Researcher: The target is a gene transfer agent family protein from Candidatus Colimorpha enterica: MTAADTKGLEIPDCVIPLCINGKEFRLYATSGLSDTLVALAEEAVRLSVLTKDGNRSSVTVKFLERAIDGILGDGAVDGIFGEREPDICGLCDIVTYIAAEFADYGKMRLDRMARIGGDAE

The starting nanobody, numbered sequentially along its chain, is: QVQLQESGGGLVQAGGSLRLSCAASGSISSSNSVGWYRQAPGKQREFVAISVDDETAYAGSVKGRFTISRDNAKNTVYLQMNSLEPEDTAVYYCNVFTRFGNYWGQGTQVTVSA

Modelled complex:
């Protein structure tokens, strides 16, 4: 039981690189991101009960655009879609991609923490 | 973190009007989603109105009678309710969605008597 065998913890960067339609983004893996993604999905479901008129479609698209811009940075959706108008399917694909990349990052951190007690293997 | 406080509820006769207010403790902007939901006794909470980027949408049952608005300088969201019906009786909840979370007020009771 000596202090001579102390091993250090290697902490990886908190930033997840993303690439969406050829555009690069830096996703900050904050502790609140998981809760934000869950809340986003729940609100999208609540909005799905609106009527089928264009008003429902427009506000649902705007909600998703602003939520994604909040996660990726102002102007992110415009950069991803360019001249093409954002649509619900594309916006949902972006959310799904972010959630998957965030989940993979969390798994990687747990694997790294499990190795801190040993030599780099 | 955003704290929300609703006010303006009460008892009103059918056909009357009320204006609900929701004061937010933090800054809100036009890009934040703000909304109103309601829950009648024994029912699930249901959508009433939403505003984001100056776009608005309403539940079919309130369209044309209710108007959501906001004053971002005062960090306040409003719901103007006209031509009230007994079926509008519920607890009304304010909601704000931000990149940091989805926030709810504690609710204000609206009772519409025949």
């Amino acid at each position: 039981m000596t202090a001579a065998d102390t091993k250090g913890l290697e902490i990886p960067d908190c930033v997840i690189p993303l690439c969406i339609n050829g555009k690069e983004f830096r996703l900050y893996a904050t502790s609140g991101l998981s809760d934000t993604l869950v809340a986003l999905a729940e609100e999208a479901v609540r909005l799905s009960v609106l009527t089928k008129d264009g008003n429902r479609s427009s506000v649902t698209v705007k909600f998703l655009e602003r939520a994604i811009d909040g996660i990726l940075g102002d102007g992110a959706v415009d950069g991803i879609f360019g001249e093409r108008e954002p649509d619900i399917c594309g916006l949902c694909d972006i959310v799904t991609y972010i959630a998957a990349e965030f989940a993979d990052y969390g798994k990687m951190r747990l694997d790294r923490m499990a190795r801190i007690g040993g030599d780099a293997e | 973190q955003v704290q929300l406080q609703e006010s303006g509820g009460g008892l009103v006769q059918a056909g009357g009007s009320l204006r609900l207010s929701c004061a937010a403790s933090g800054s809100i902007s036009s890009s934040n989603s703000v909304g109103w939901y309601r829950q009648a006794p024994g029912k699930q909470r249901e959508f009433v109105a939403i505003s984001v980027d100056d776009e608005t949408a309403y539940a079919g049952s309130v369209k044309g009678r209710f108007t959501i608005s906001r004053d971002n300088a005062k960090n306040t969201v409003y719901l103007q309710m006209n031509s009230l019906e007994p079926e509008d009786t519920a607890v009304y909840y304010c909601n704000v969605f931000t990149r940091f979370g989805n926030y709810w007020g504690q609710g204000t009771q609206v009772t519409v008597s025949a």

Modeller: All structures and binding effects here are computed by a model, not measured.

Researcher: The first round is F97->H. In the binder's CDR3, F97 rests against target A39, L40 and F63. What happens?

Modeller: Predicted binding is far weaker, and the variant has no reliable placement on the target. Histidine is probably too polar for that hydrophobic patch.

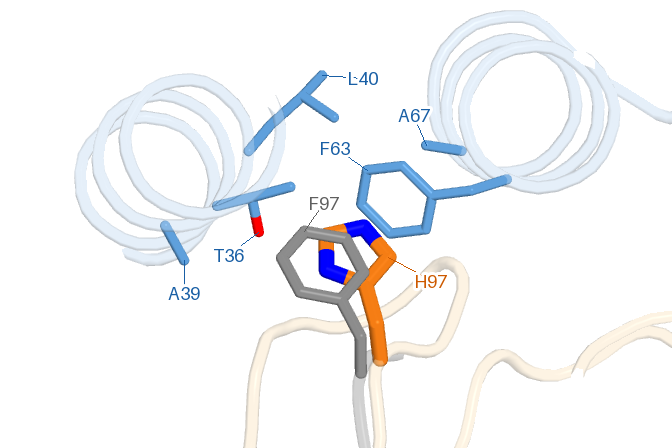
F97->H near target A39, L40 and F63, with the old side chain gray, the new one orange and target residues blue. Each close-up shows one of several predicted models, with close polar atoms joined by dashes; some don't hold up in repeat predictions, and the text doesn't count them.

Researcher: What about D53->R? This CDR2 aspartate forms a salt bridge with target R66.

Modeller: The substitution is predicted to be very damaging. No convincing complex emerges, plausibly because an attractive charge pair becomes a repulsive one.

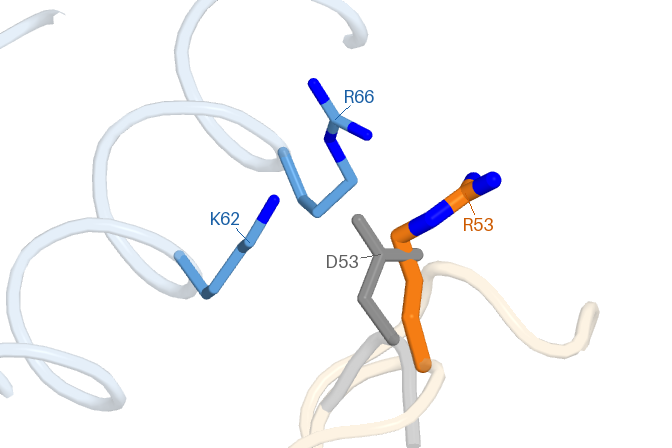
D53->R laid onto the parent's pose, with target K62 and R66.

Researcher: And N32->F in CDR1, where the asparagine makes no consistent contact?

Modeller: Predicted binding is stronger, and this becomes the parent. The ring lies against target F63, R66, A67 and G70, likely burying nonpolar helix surface that asparagine leaves uncovered. Binder S31 trades packing against target R66 for a backbone hydrogen bond to it.

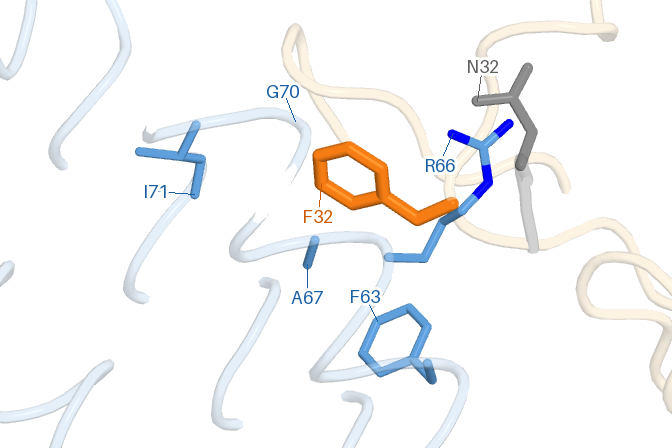
N32->F beside target F63, R66, A67, G70 and I71.

Researcher: Next is F32->G/S33->A/F100->N. Binder F32 has those contacts, S33 touches target F63, and F100 grazes target T36.

Modeller: Together they are predicted to diminish binding greatly, leaving no dependable pose. Losing the F32 ring is a plausible cause, but the three effects cannot be separated.

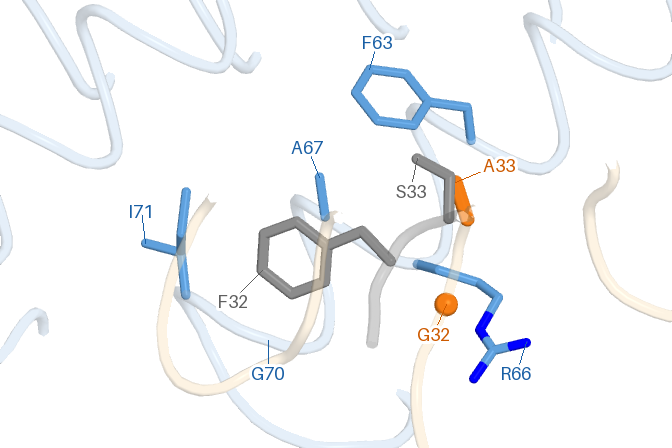
F32->G/S33->A with target F63, R66, A67, G70 and I71.

Researcher: How does T56->H fare? The backbone of this CDR2 threonine hydrogen-bonds to target N55.

Modeller: It is predicted to be tolerated, without a gain, so the parent stays. Histidine loses that bond and only brushes target V59, suggesting the bond contributes little.

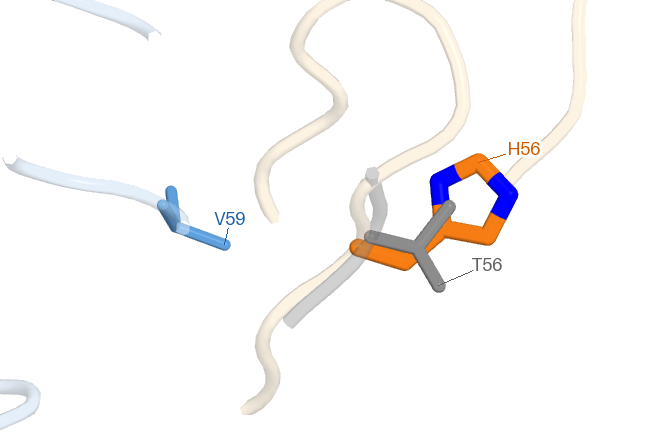
T56->H near target V59.

Researcher: Its neighbour A57 sits against target V59. What does A57->E do?

Modeller: Predicted binding is about the same, and alanine stays. Glutamate still meets target V59, perhaps using its methylene groups while the charge remains in water.

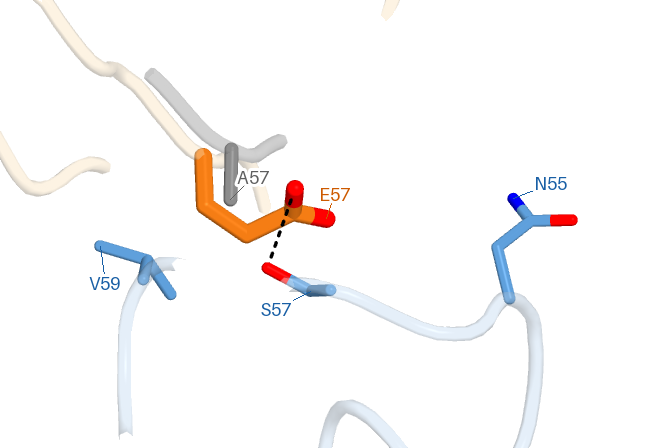
A57->E with target N55, S57 and V59.

Researcher: Then I50->H, at a CDR2 residue that contacts target L47 and V59?

Modeller: Predicted binding is much weaker. Histidine hydrogen-bonds to target E43 and touches L47 and F63, while binder F97 loses its contact with E43. The new bond probably cannot repay the cost of burying a polar ring among hydrophobic residues.

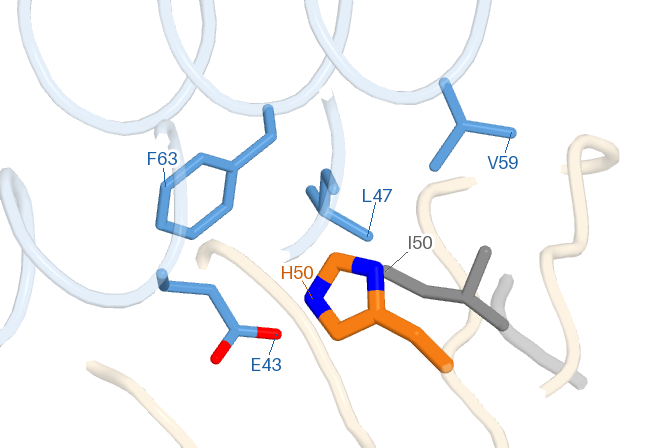
I50->H among target E43, L47, V59 and F63.

Researcher: Consider F32->M/F97->N/N102->D. Binder F32 covers target F63, R66, A67 and G70; F97 meets target A39, L40, E43 and F63; N102 skims target A39 and E43.

Modeller: The combination is predicted to be severely damaging, and its pose is unresolved. Removing both aromatic rings may strip away nonpolar packing, and the aspartate may repel target E43, but no single substitution can be blamed.

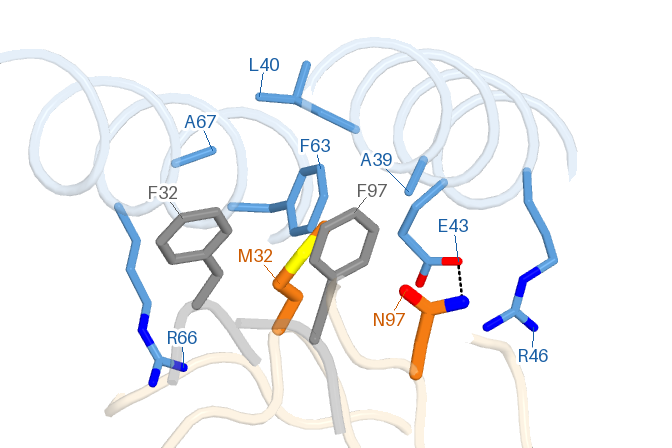
F32->M/F97->N with target A39, L40, E43, F63, R66 and A67.

Researcher: What of T56->M, again replacing the threonine whose backbone bonds to target N55?

Modeller: Predicted binding hardly changes, and the parent is kept. Like histidine, methionine gives up the bond and makes only glancing contact with target V59, so this position seems permissive.

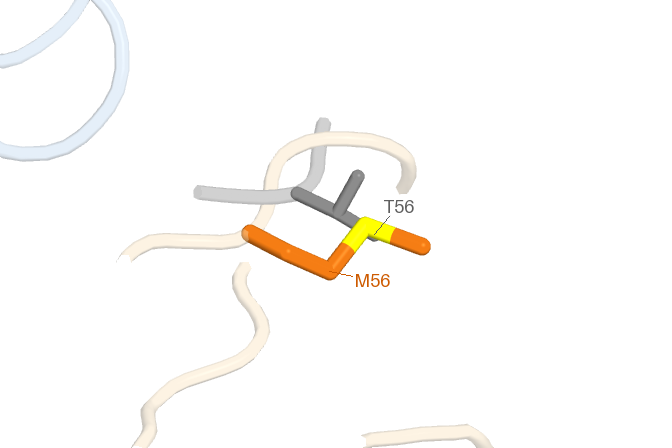
T56->M, with no target residue close enough to draw.

Researcher: And Y58->S? That CDR2 tyrosine has no persistent partner on the target.

Modeller: It is predicted to be tolerated, with no advantage, and is not carried forward. The serine's backbone hydrogen-bonds to target N55, apparently to little effect, and the ring seems dispensable for the interface.

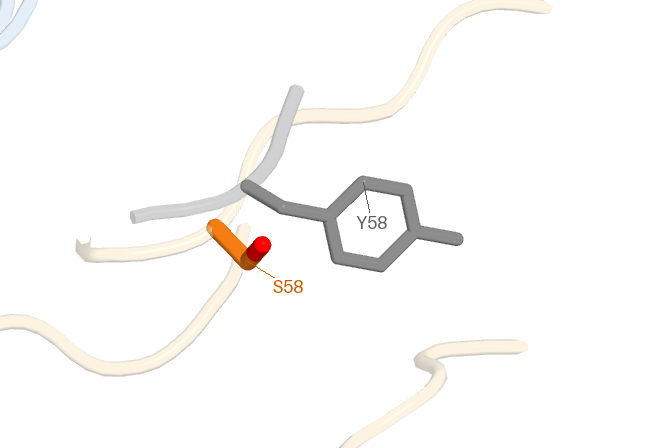
Y58->S, with no target residue within drawing range.

Researcher: Now T56->S/F97->I/R99->P. The backbones of binder T56 and R99 bond to target N55 and T36 respectively, and F97 lies against target A39, L40, E43 and F63.

Modeller: This set is predicted to boost binding, and all three enter the parent. Binder S56 grazes target V59, I97 contacts target A39 and E43, and P99 meets target G70. Binder F32 also reaches target T36 and I71, and framework F47 reaches target R46. Isoleucine preserves hydrophobic character and proline may stiffen CDR3 favorably, though the credit belongs to the set.

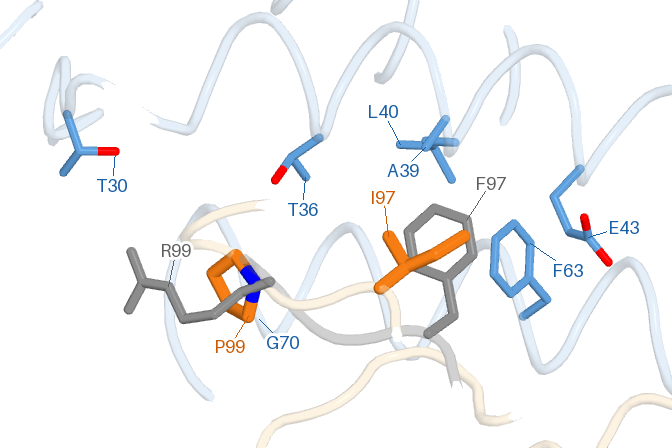
F97->I/R99->P near target T36, A39, L40, E43, F63 and G70.

Researcher: In this parent, I50 nestles against target E43 and L47. What follows from I50->Y?

Modeller: Far weaker predicted binding, with no trustworthy pose. Together with the histidine result, this suggests the site suits a compact aliphatic side chain better than a ring bearing polar atoms.

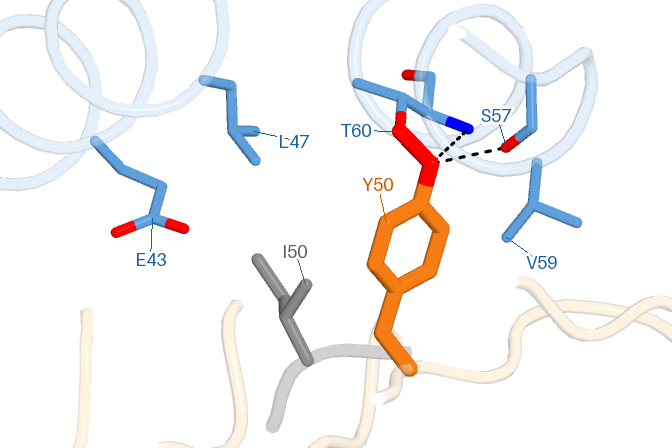
I50->Y with target E43, L47, S57, V59 and T60.

Researcher: How about F32->Y? The phenylalanine now touches target T36, F63, R66, A67, G70 and I71.

Modeller: It is predicted to diminish binding, so phenylalanine stays. Tyrosine keeps much of the patch and adds target L40, but loses T36 and I71. Binder P99 and N102 also lose target G70 and D35, respectively. Accommodating the hydroxyl may shift the ring and disturb CDR3.

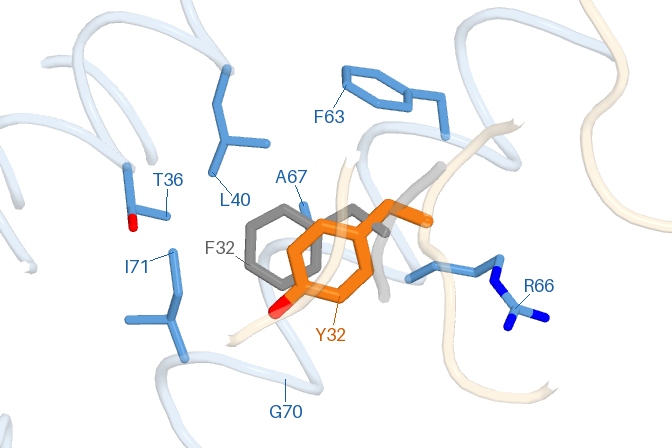
F32->Y among target T36, L40, F63, R66, A67, G70 and I71.

Researcher: Take S29->I/A57->S/I97->T. Binder S29 bonds through its backbone to target R66, A57 touches target V59, and I97 meets target A39 and E43.

Modeller: Predicted binding is much weaker. Binder positions 29 and 57 keep their contacts, while T97 touches target A39 and hydrogen-bonds to E43. Binder P99 gains a backbone bond to target T36, but Y37 loses its bond to target E43, and F32 and F47 lose some packing. Threonine may compete with Y37 for that glutamate, though this round does not isolate it.

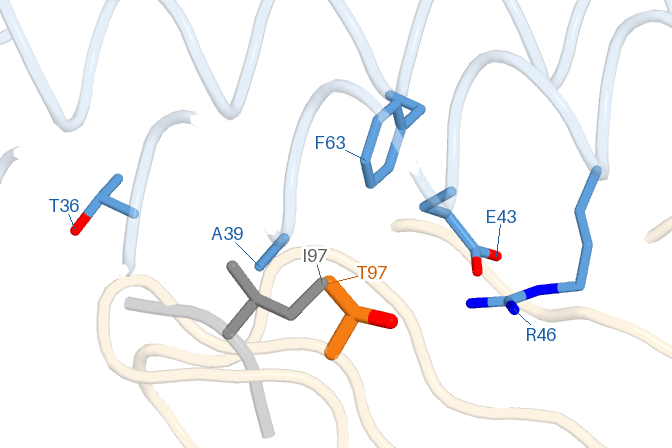
I97->T with target T36, A39, E43, R46 and F63.

Researcher: What does S33->G do, given that this CDR1 serine leans on target F63?

Modeller: It is predicted to be advantageous and joins the parent. Glycine scarcely reaches target F63, but binder I50 now packs there. Binder A57 gains contact with target N55, as does Y58 through a backbone hydrogen bond. Removing the side chain may let CDR2 settle closer.

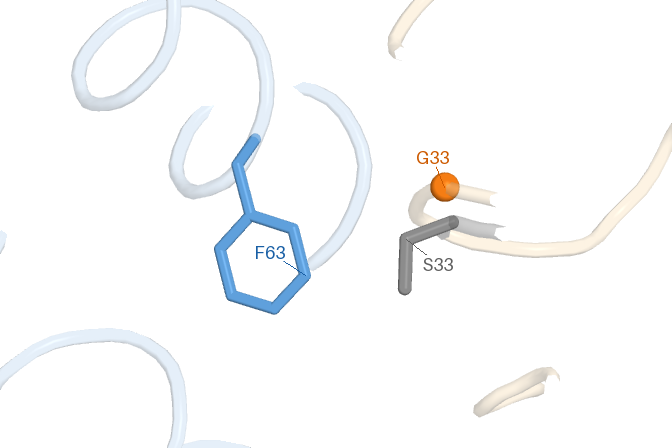
S33->G beside target F63.

Researcher: And G101->S in CDR3, where the glycine backbone hydrogen-bonds to target T36?

Modeller: Predicted binding is essentially unchanged, so glycine remains. The bond persists, presumably because it needs no particular side chain, and binder I97 picks up contact with target F63 without evident benefit.

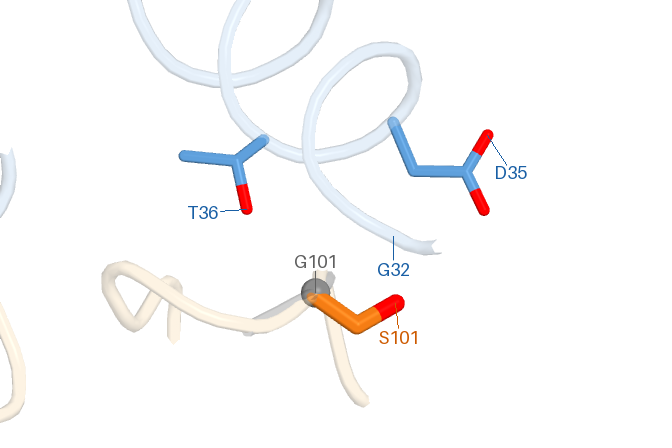
G101->S near target G32, D35 and T36.

Researcher: Which design comes out best overall?

Modeller: The one carrying N32->F/S33->G/T56->S/F97->I/R99->P, with a confidently modelled interface and far stronger predicted binding than the start: QVQLQESGGGLVQAGGSLRLSCAASGSISSSFGVGWYRQAPGKQREFVAISVDDESAYAGSVKGRFTISRDNAKNTVYLQMNSLEPEDTAVYYCNVITPFGNYWGQGTQVTVSA

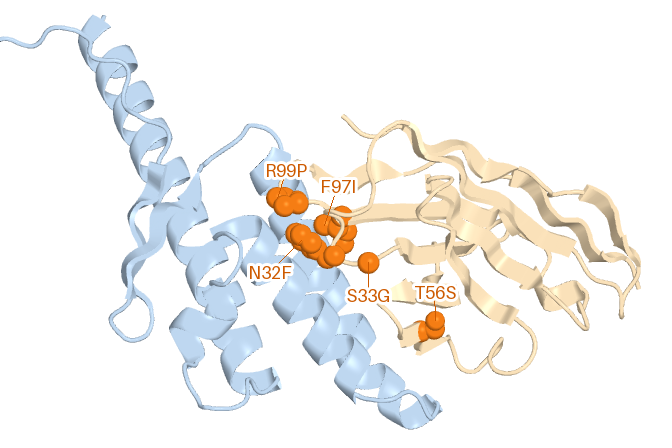
The final complex, with the target pale blue, the binder pale orange and side chains that differ from the start as orange spheres.

Researcher: So what does this target want from a binder?

Modeller: The predictions favor nonpolar side chains against its helices. Binder position 32 prefers phenylalanine, even over tyrosine, to cover target T36, F63, A67 and I71, with glycine beside it at 33. Isoleucine at 50 fits against target E43, L47 and F63. Position 97 appears to need a hydrophobic residue near target A39, with isoleucine favored in the company of S56 and P99.

Polar contacts surround that core. Binder D53 pairs with target R66, binder D54 and E55 pair with target K62, and framework Y37 hydrogen-bonds to target E43 and R46. Of these binder residues, only D53 is probed directly. Binder positions 56, 57, 58 and 101 accept the single substitutions tried.

The predictions argue against a positive charge at binder position 53, histidine or tyrosine at 50, and polar residues at 97, even where such a substitution offers a new hydrogen bond.